# Designing a minibinder for a fibronectin type-III domain protein

The target is a fibronectin type-III domain-containing protein from Acidobacteriota, possibly a single domain of it: MTQLVAHVESIAGDDEGLIMSAGLDVRAAAAPASTTPSAPPALTATAGDHDGEIDLSWDTVRGARSYVVERSPDPPTESSWTHAAVSTRSQTTIEELTSGTRYWFRVAAITATGQSGWSNPAMKIAP

The starting binder is a helical protein of 94 residues: DKSKKERKKMYDKIIDKVLKINRDKIKEFAKKGGSSKKFDKFIQKIYDQLNKEFMKEYELNGLSSEEIAEMFTEMFTLFEQKLGRQIEEFAKEQ

This is the structural model for those sequences.
Amino acid sequence: MTQLVAHVESIAGDDEGLIMSAGLDVRAAAAPASTTPSAPPALTATAGDHDGEIDLSWDTVRGARSYVVERSPDPPTESSWTHAAVSTRSQTTIEELTSGTRYWFRVAAITATGQSGWSNPAMKIAP
Amino acid sequence: DKSKKERKKMYDKIIDKVLKINRDKIKEFAKKGGSSKKFDKFIQKIYDQLNKEFMKEYELNGLSSEEIAEMFTEMFTLFEQKLGRQIEEFAKEQ
Repeated sequence: MTQLVAHVESIAGDDEGLIMSAGLDVRAAAAPASTTPSAPPALTATAGDHDGEIDLSWDTVRGARSYVVERSPDPPTESSWTHAAVSTRSQTTIEELTSGTRYWFRVAAITATGQSGWSNPAMKIAP
Repeated sequence: DKSKKERKKMYDKIIDKVLKINRDKIKEFAKKGGSSKKFDKFIQKIYDQLNKEFMKEYELNGLSSEEIAEMFTEMFTLFEQKLGRQIEEFAKEQ
């Protein structure tokens, strides 16, 4: 259970209707505070609207507040990944890439309990 | 740590600004509730605002994803604490 849920539950006291109406689970206070966040599933890379742009999308991760995106040249290795973007949505566009070059991407969710593992990587040749 | 205290001051500034911008909507949720769908959508809007304000205060170039995730995790944790206190304050108003 997150600190937000714990604060709301403490404040609401006997008003479980308010907490449930706010979309918070008051019974989560009786269970472990959090779950380990899942790696973002379904990462896809498609050509963006302009040369040098690649559009990324993935499925949302429960509890994610934002996502970190990394990119790698081809071939990816354990040391080839560098920061590409932060997004508060399950999508982003990576810009200023070299047209005709193959890039790899991966994404991790950022939650109140930390960073998830990395998604399966996705590859795309920059337009 | 002096650098850690300075980061917290930056987070407080960002969070307090975003809470102020959304004061009326937070009060509405604290007093009347709402559907979980509406609340989730509102919270997403707040996280968008936190991200935008963070980018005004701090340049991410040259940081690792681990460093970035640590900073955002710290800010989100502090945000959740402050939001909870504000909801408590509104819930006590008559």

The binder's second and third helices lie across a target surface that combines nonpolar side chains (Val68, Val86, Ile110) with charged and polar ones (Arg65, Glu70, Thr88, Arg89). Every structure and binding outcome here comes from a model, not an experiment. Each variant is compared with its parent sequence, the best design up to that point.

## The third helix and its neighbors

The first variant combines L60A, E80D and R85G. Binder Glu80 forms a salt bridge with target Arg65 and rests against target Leu4, while binder Leu60 and Arg85 only graze the target. The predicted grip neither tightens nor loosens appreciably, so the parent sequence stays. Asp80 gives up Leu4 but keeps the salt bridge, suggesting that charge matters more than length here.

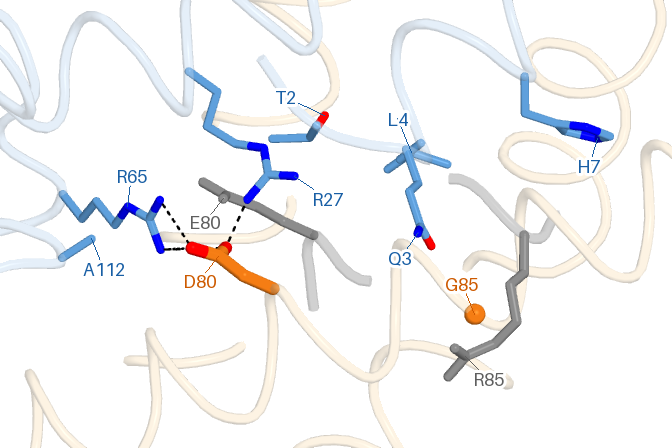
E80D and R85G near target Leu4, His7 and Arg65, with old side chains gray, new ones orange and target residues blue. Dashes in these pictures mark polar contacts in a single prediction; the text follows the consensus of the predictions, so the two can differ.

Next come F29Y, T73L and E88K. Binder Thr73 hydrogen-bonds to the backbone of target Thr111 and touches Ala112; binder Glu88 meets target Ile11, and Phe29 has no stable partner. The edits are predicted to disfavor complex formation and are dropped. The model finds no reliable placement for this variant. Leucine lacks threonine's hydroxyl and needs more room, which may suit the target's loop poorly.

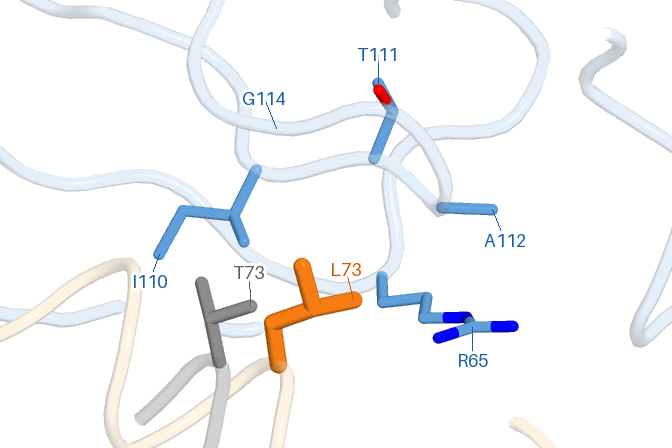
T73L beside target Thr111, Ala112 and Gly114.

L63F, S65N and E80R alter a light contact with target His83, a serine that sits against target Val68, Glu70 and Trp118, and the salt bridge to target Arg65. They leave the modelled hold far looser and are discarded. The docking is uncertain, but Asn65 may crowd the serine's niche, and Arg80 would face a like charge.

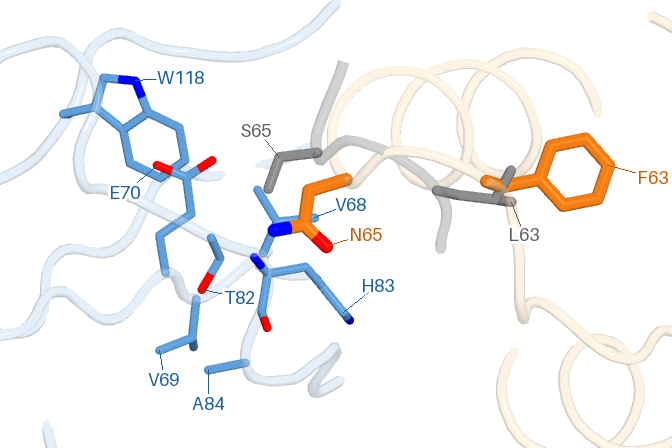
S65N and L63F overlaid on the parent's pose, near target Val68, Glu70, His83 and Trp118.

S65Y, I68S and E80Y change that same serine, which hydrogen-bonds to target Glu70, along with an isoleucine lying against target His83 and the acid paired with target Arg65. Predicted affinity falls sharply, and the parent sequence stands. Without a dependable pose, added bulk at 65, lost packing at 68 and lost charge at 80 are all plausible causes.

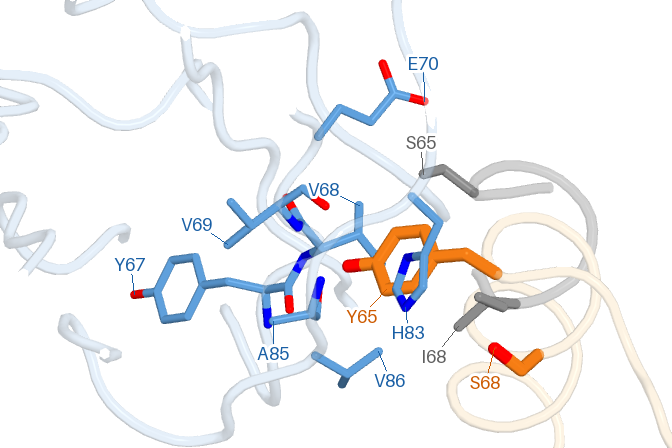
S65Y and I68S overlaid on the parent's pose, near target Val68, Glu70 and His83.

In M55F, A69Y and L83K, the outgoing residues contact target Val86, target Ile110 and Gln115, and target Leu4, respectively. The computed grip loosens greatly, so none is kept. No convincing complex emerges. A tyrosine ring may not fit where alanine approaches the target so closely, though the other edits could contribute.

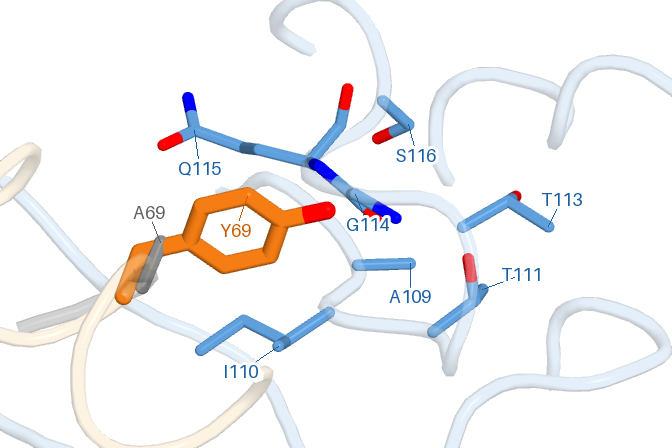
A69Y overlaid on the parent's pose, near target Ile110 and Gln115.

## The surface around target Arg65

I43L, T77N and Q81K replace residues with little involvement: binder Ile43 has no lasting contact, Thr77 brushes target Ala112, and Gln81 brushes target His7. The edits are predicted to favor complex formation strongly, and this variant becomes the parent sequence. The binder shifts, Leu43 meets target Leu4, and Asn77 hydrogen-bonds to target Arg65 and the backbone of Ala112. Lys81 finds no partner. An amide can both donate and accept hydrogen bonds, which probably suits position 77, although its share of the gain is not isolated.

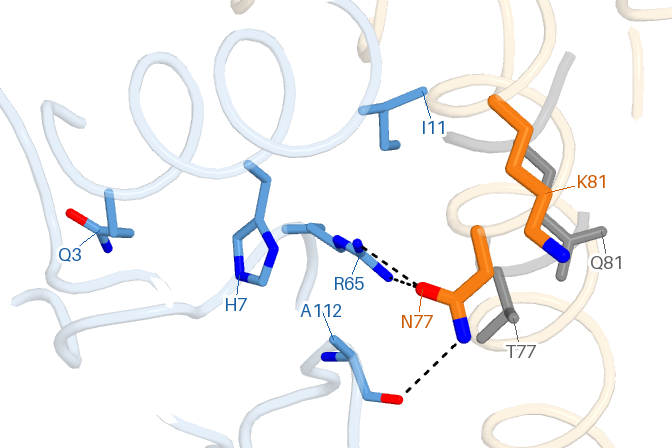
T77N and Q81K with target His7, Arg65 and Ala112.

D48Y, F72E and N77Q act on three contact points. Binder Asp48 hydrogen-bonds to target Thr88 and pairs with Arg89, binder Phe72 covers target Val86 and Ile110, and Asn77 makes the bonds just described. The predicted hold becomes far looser, and the edits are abandoned. The pose is unresolved. Burying a carboxylate against nonpolar side chains is likely costly, and the longer Gln77 may misplace its amide.

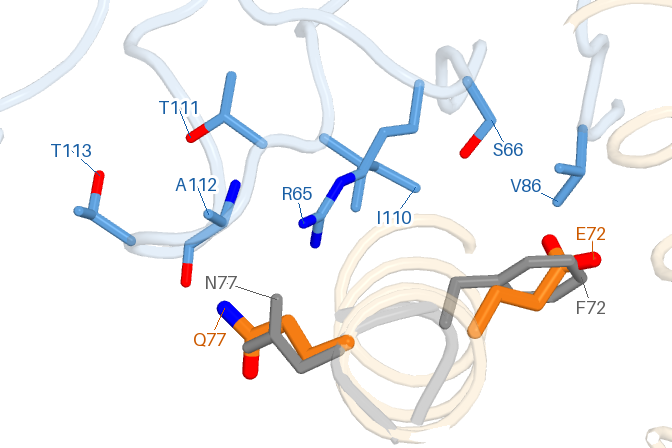
F72E and N77Q overlaid on the parent's pose, near target Arg65, Val86, Ile110 and Ala112.

## Target Val86, Thr88 and Arg89

The next variant carries K32N, Q44E and E66K. Binder Gln44 hydrogen-bonds to the backbone of target Thr88 and lies against Arg89; binder Lys32 has no steady partner, and Glu66 skims target Gln115. Expected affinity weakens, so the parent sequence is retained. In a shifted pose, Glu44 loses both contacts, while the other positions remain peripheral. Glutamate cannot donate a hydrogen bond as glutamine does, which may explain the loss.

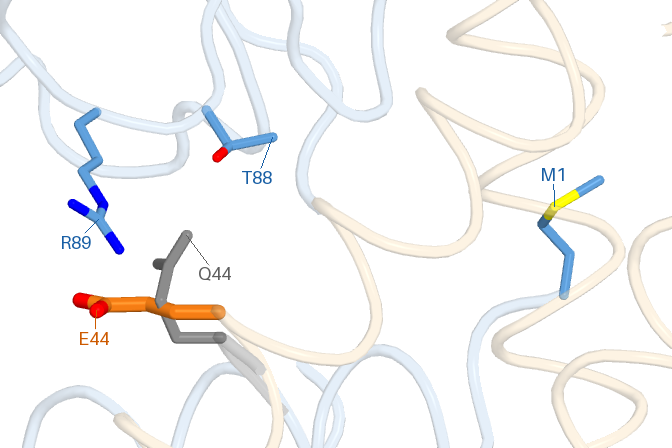
Q44E near target Thr88 and Arg89.

N51V, A69S, F72L and E88K follow. Binder Asn51 touches target Thr88, Ala69 touches target Ile110 and Gln115, and Phe72 covers target Val86 and Ile110; binder Glu88 is now unengaged. The modelled grip tightens, and all four edits are carried forward. Val51 reaches target Val86 as well as Thr88, Ser69 adds a hydrogen bond to Gln115, and Leu72 keeps both nonpolar partners. Lys88 stays free. These gains apparently outweigh what the binder loses as it shifts: the contacts of its Met55 with target Val86, Ser65 with target Val68, and Thr73 with the target's Thr111 backbone.

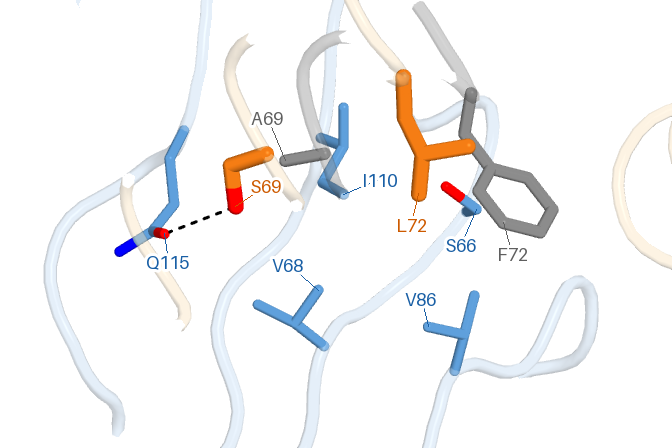
A69S and F72L with target Val86, Ile110 and Gln115.

Q44D, D48W and S65I replace both binder residues that hydrogen-bond to target Thr88, and the serine bonded to target Glu70. The model indicates that they strongly disfavor complex formation, and they are not kept. The binder moves: Asp44 disengages, Trp48 only skims Thr88, and Ile65 lies against target His83 instead of Glu70 and Trp118. Losing polar anchors on both helices is the likely cause.

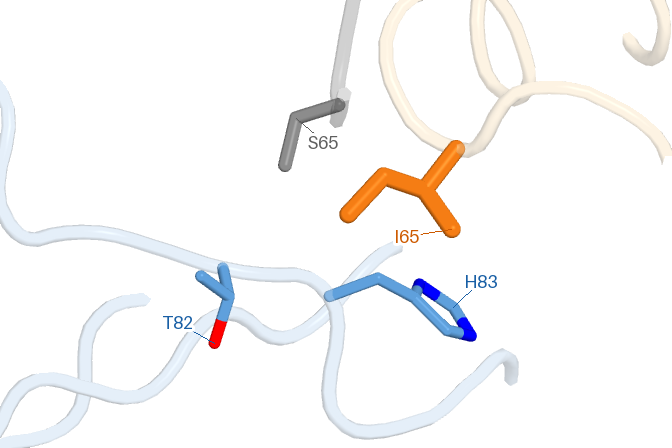
S65I near target Thr82 and His83, with the old binder overlaid on the new pose.

## The target's helical region and nearby charges

G34T, F76M and R85E change two binder residues without stable contacts and Phe76, which rests on target Arg65 and Ser66. They leave the predicted hold tighter, giving a new parent sequence. Thr34 meets target Met20, Met76 keeps Arg65, and Glu85 remains unengaged. As the pose adjusts, binder Ser65 regains target Val68 and Thr73 regains its backbone bond, while Leu60 slips off target His83. Flexible methionine may help the helix settle, though Thr34 could also contribute.

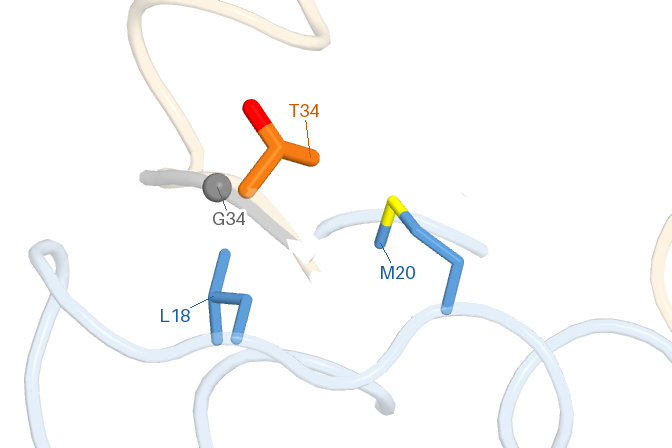
G34T near target Leu18 and Met20, with the old binder overlaid on the new pose.

D40N, D48V and E80D alter three binder acids: Asp40 touches target Met1, Asp48 engages target Thr88 and Arg89, and Glu80 pairs with target Arg65. Computed affinity drops, and the variant is set aside. Asp80 keeps Arg65 and adds target Leu24 and Arg27, but Asn40 disengages and Val48 merely rests on Thr88. The shift also costs binder Gln44 its backbone bond and Val51 its contact with target Val86. Since E80D was tolerated earlier, the damage more likely lies along the second helix.

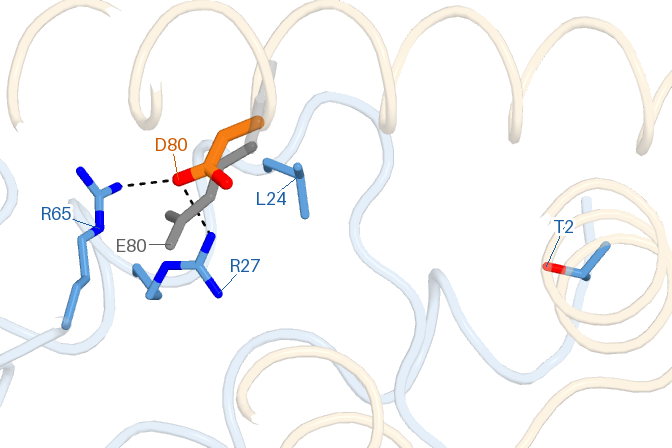
E80D with target Leu24, Arg27 and Arg65.

In F39Y, D48E and L63Y, the old residues contact target Leu4 and Met20, target Thr88 and Arg89, and, faintly, target His83. The predicted grip is about the same, so the parent sequence stays. The pose moves, Tyr39 loses its contacts, Glu48 only rests on Thr88, and Tyr63 remains marginal. A new hydrogen bond from binder Ser65 to target His83 may compensate. The salt bridge at 48 thus seems dispensable, at least while an acid remains there.

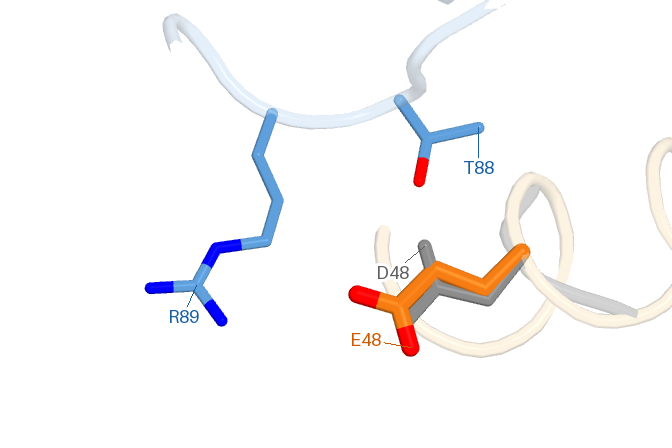
D48E near target Thr88 and Arg89, with the old binder overlaid on the new pose.

## The central surface and its rim

Y47F, T73E and I87T come next. Binder Tyr47 lies against target Arg65, Thr73 bonds to the target's Thr111 backbone and touches Gly114, and Ile87 grazes target Met20 and Leu24. The edits are predicted to disfavor complex formation and are dropped. In the altered pose, Phe47 keeps Arg65, Thr87 grazes target Ile19, and Glu73 bonds to the Gly114 backbone instead. With T73L, this hints that the loop prefers a short polar neighbor, though neither edit was tried alone.

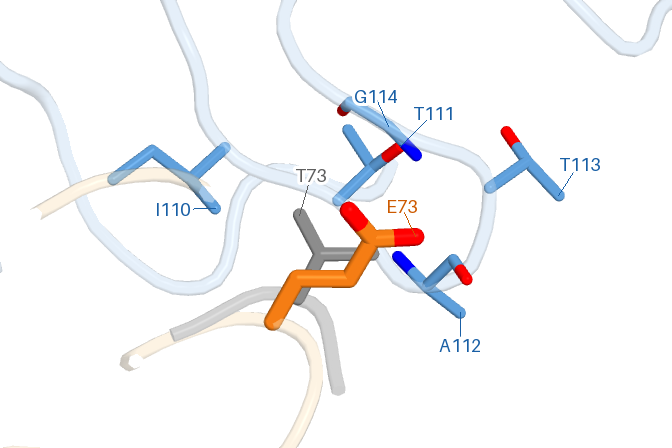
T73E beside target Thr111, Ala112 and Gly114.

K25E, M55L and L60G affect binder Lys25 and Met55, neither now in steady contact, and Leu60, which brushes target His83. They leave the modelled hold tighter, and the variant becomes the parent sequence. Leu55 packs against target Val86, and binder Ser65 gains a hydrogen bond to target His83; Glu25 and Gly60 have no partners. Leucine may fit beside the valine better than methionine or the phenylalanine tried earlier, and glycine may free space near His83.

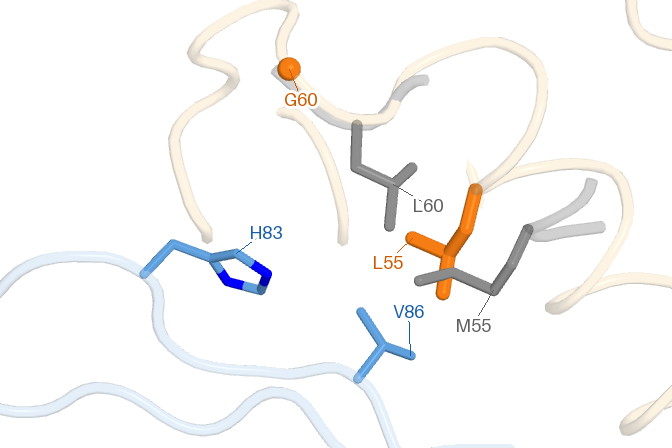
M55L and L60G with target His83 and Val86.

D40R, L43F and L72Y change binder Asp40 and Leu43, which now form a salt bridge and a packing contact with target Arg27, and Leu72, which touches target Ile110. Predicted affinity weakens greatly, so the edits are discarded. No pose can be trusted, but Arg40 would be expected to repel Arg27, Phe43 may crowd it, and Tyr72 brings a hydroxyl to a nonpolar patch.

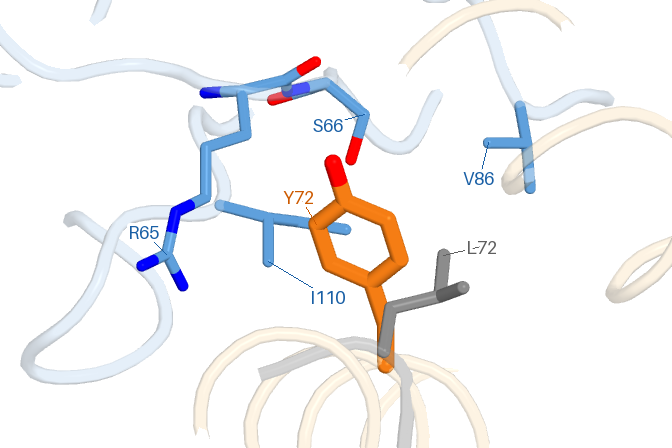
L72Y overlaid on the parent's pose, near target Val86 and Ile110.

K32A, E66K and G84S lie at the rim: binder Lys32 skims target Met20, Glu66 skims target Gln115, and Gly84 has no stable partner. The computed grip is essentially unchanged, and the parent sequence remains. Despite a shift in pose, Lys66 still only skims Gln115, and Ala32 and Ser84 are unengaged. Tolerance of E66K here adds to the suspicion that Q44E caused the earlier loss.

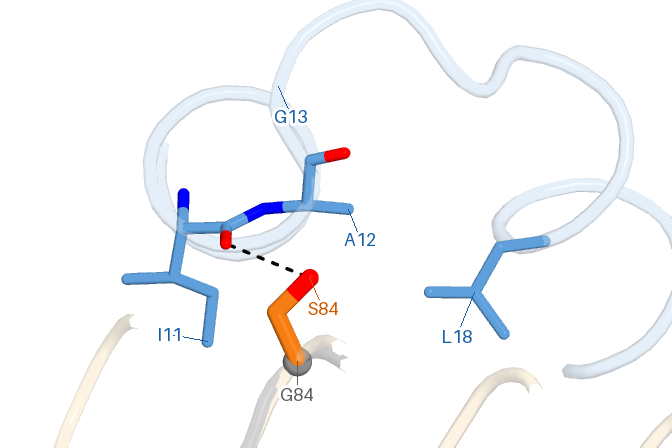
G84S near target Ile11, Ala12 and Gly13, with the old binder overlaid on the new pose.

## What the target wants from a binder

The best design is the variant that introduced K25E, M55L and L60G: DKSKKERKKMYDKIIDKVLKINRDEIKEFAKKGTSSKKFDKFLQKIYDQLVKEFLKEYEGNGLSSEEISEMLTEMMNLFEKKLGEQIKEFAKEQ

It also carries I43L, T77N, Q81K, N51V, A69S, F72L, E88K, G34T, F76M and R85E. It is predicted to bind far better than the starting design, and its interface is modelled with confidence.

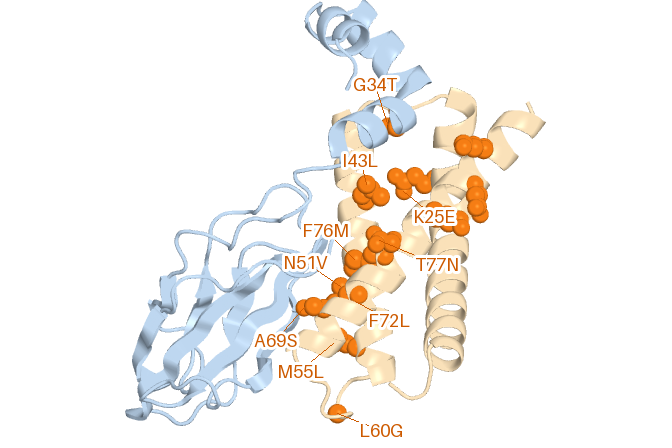
The final complex, with the target pale blue, the binder pale orange and side chains that differ from the start as orange spheres.

The predictions favor medium-sized aliphatic side chains over target Val86 and Ile110, supplied by binder Val51, Leu55 and Leu72. Beside these they favor small hydroxyl-bearing residues: binder Ser65 for target Glu70 and His83, Ser69 for target Gln115, and Thr73 for the target's Thr111 backbone.

Each of three target arginines is paired with an acid and flanked by packing partners. Target Arg65 takes binder Glu80, with Tyr47 and Met76 alongside and Asn77 linking it to the target's Ala112 backbone. Target Arg27 takes binder Asp40, with Phe39 and Leu43. Target Arg89 takes binder Asp48 and Gln44, both of which also hydrogen-bond to target Thr88.

The predictions argue against larger residues at binder positions 65 and 73, aromatic rings at 48, 55 and 69, polar groups at 72, acids at 44, and positive charges at 40 or 80. Because every variant combines several edits, these preferences remain inferences, firmest where different replacements at one position point the same way.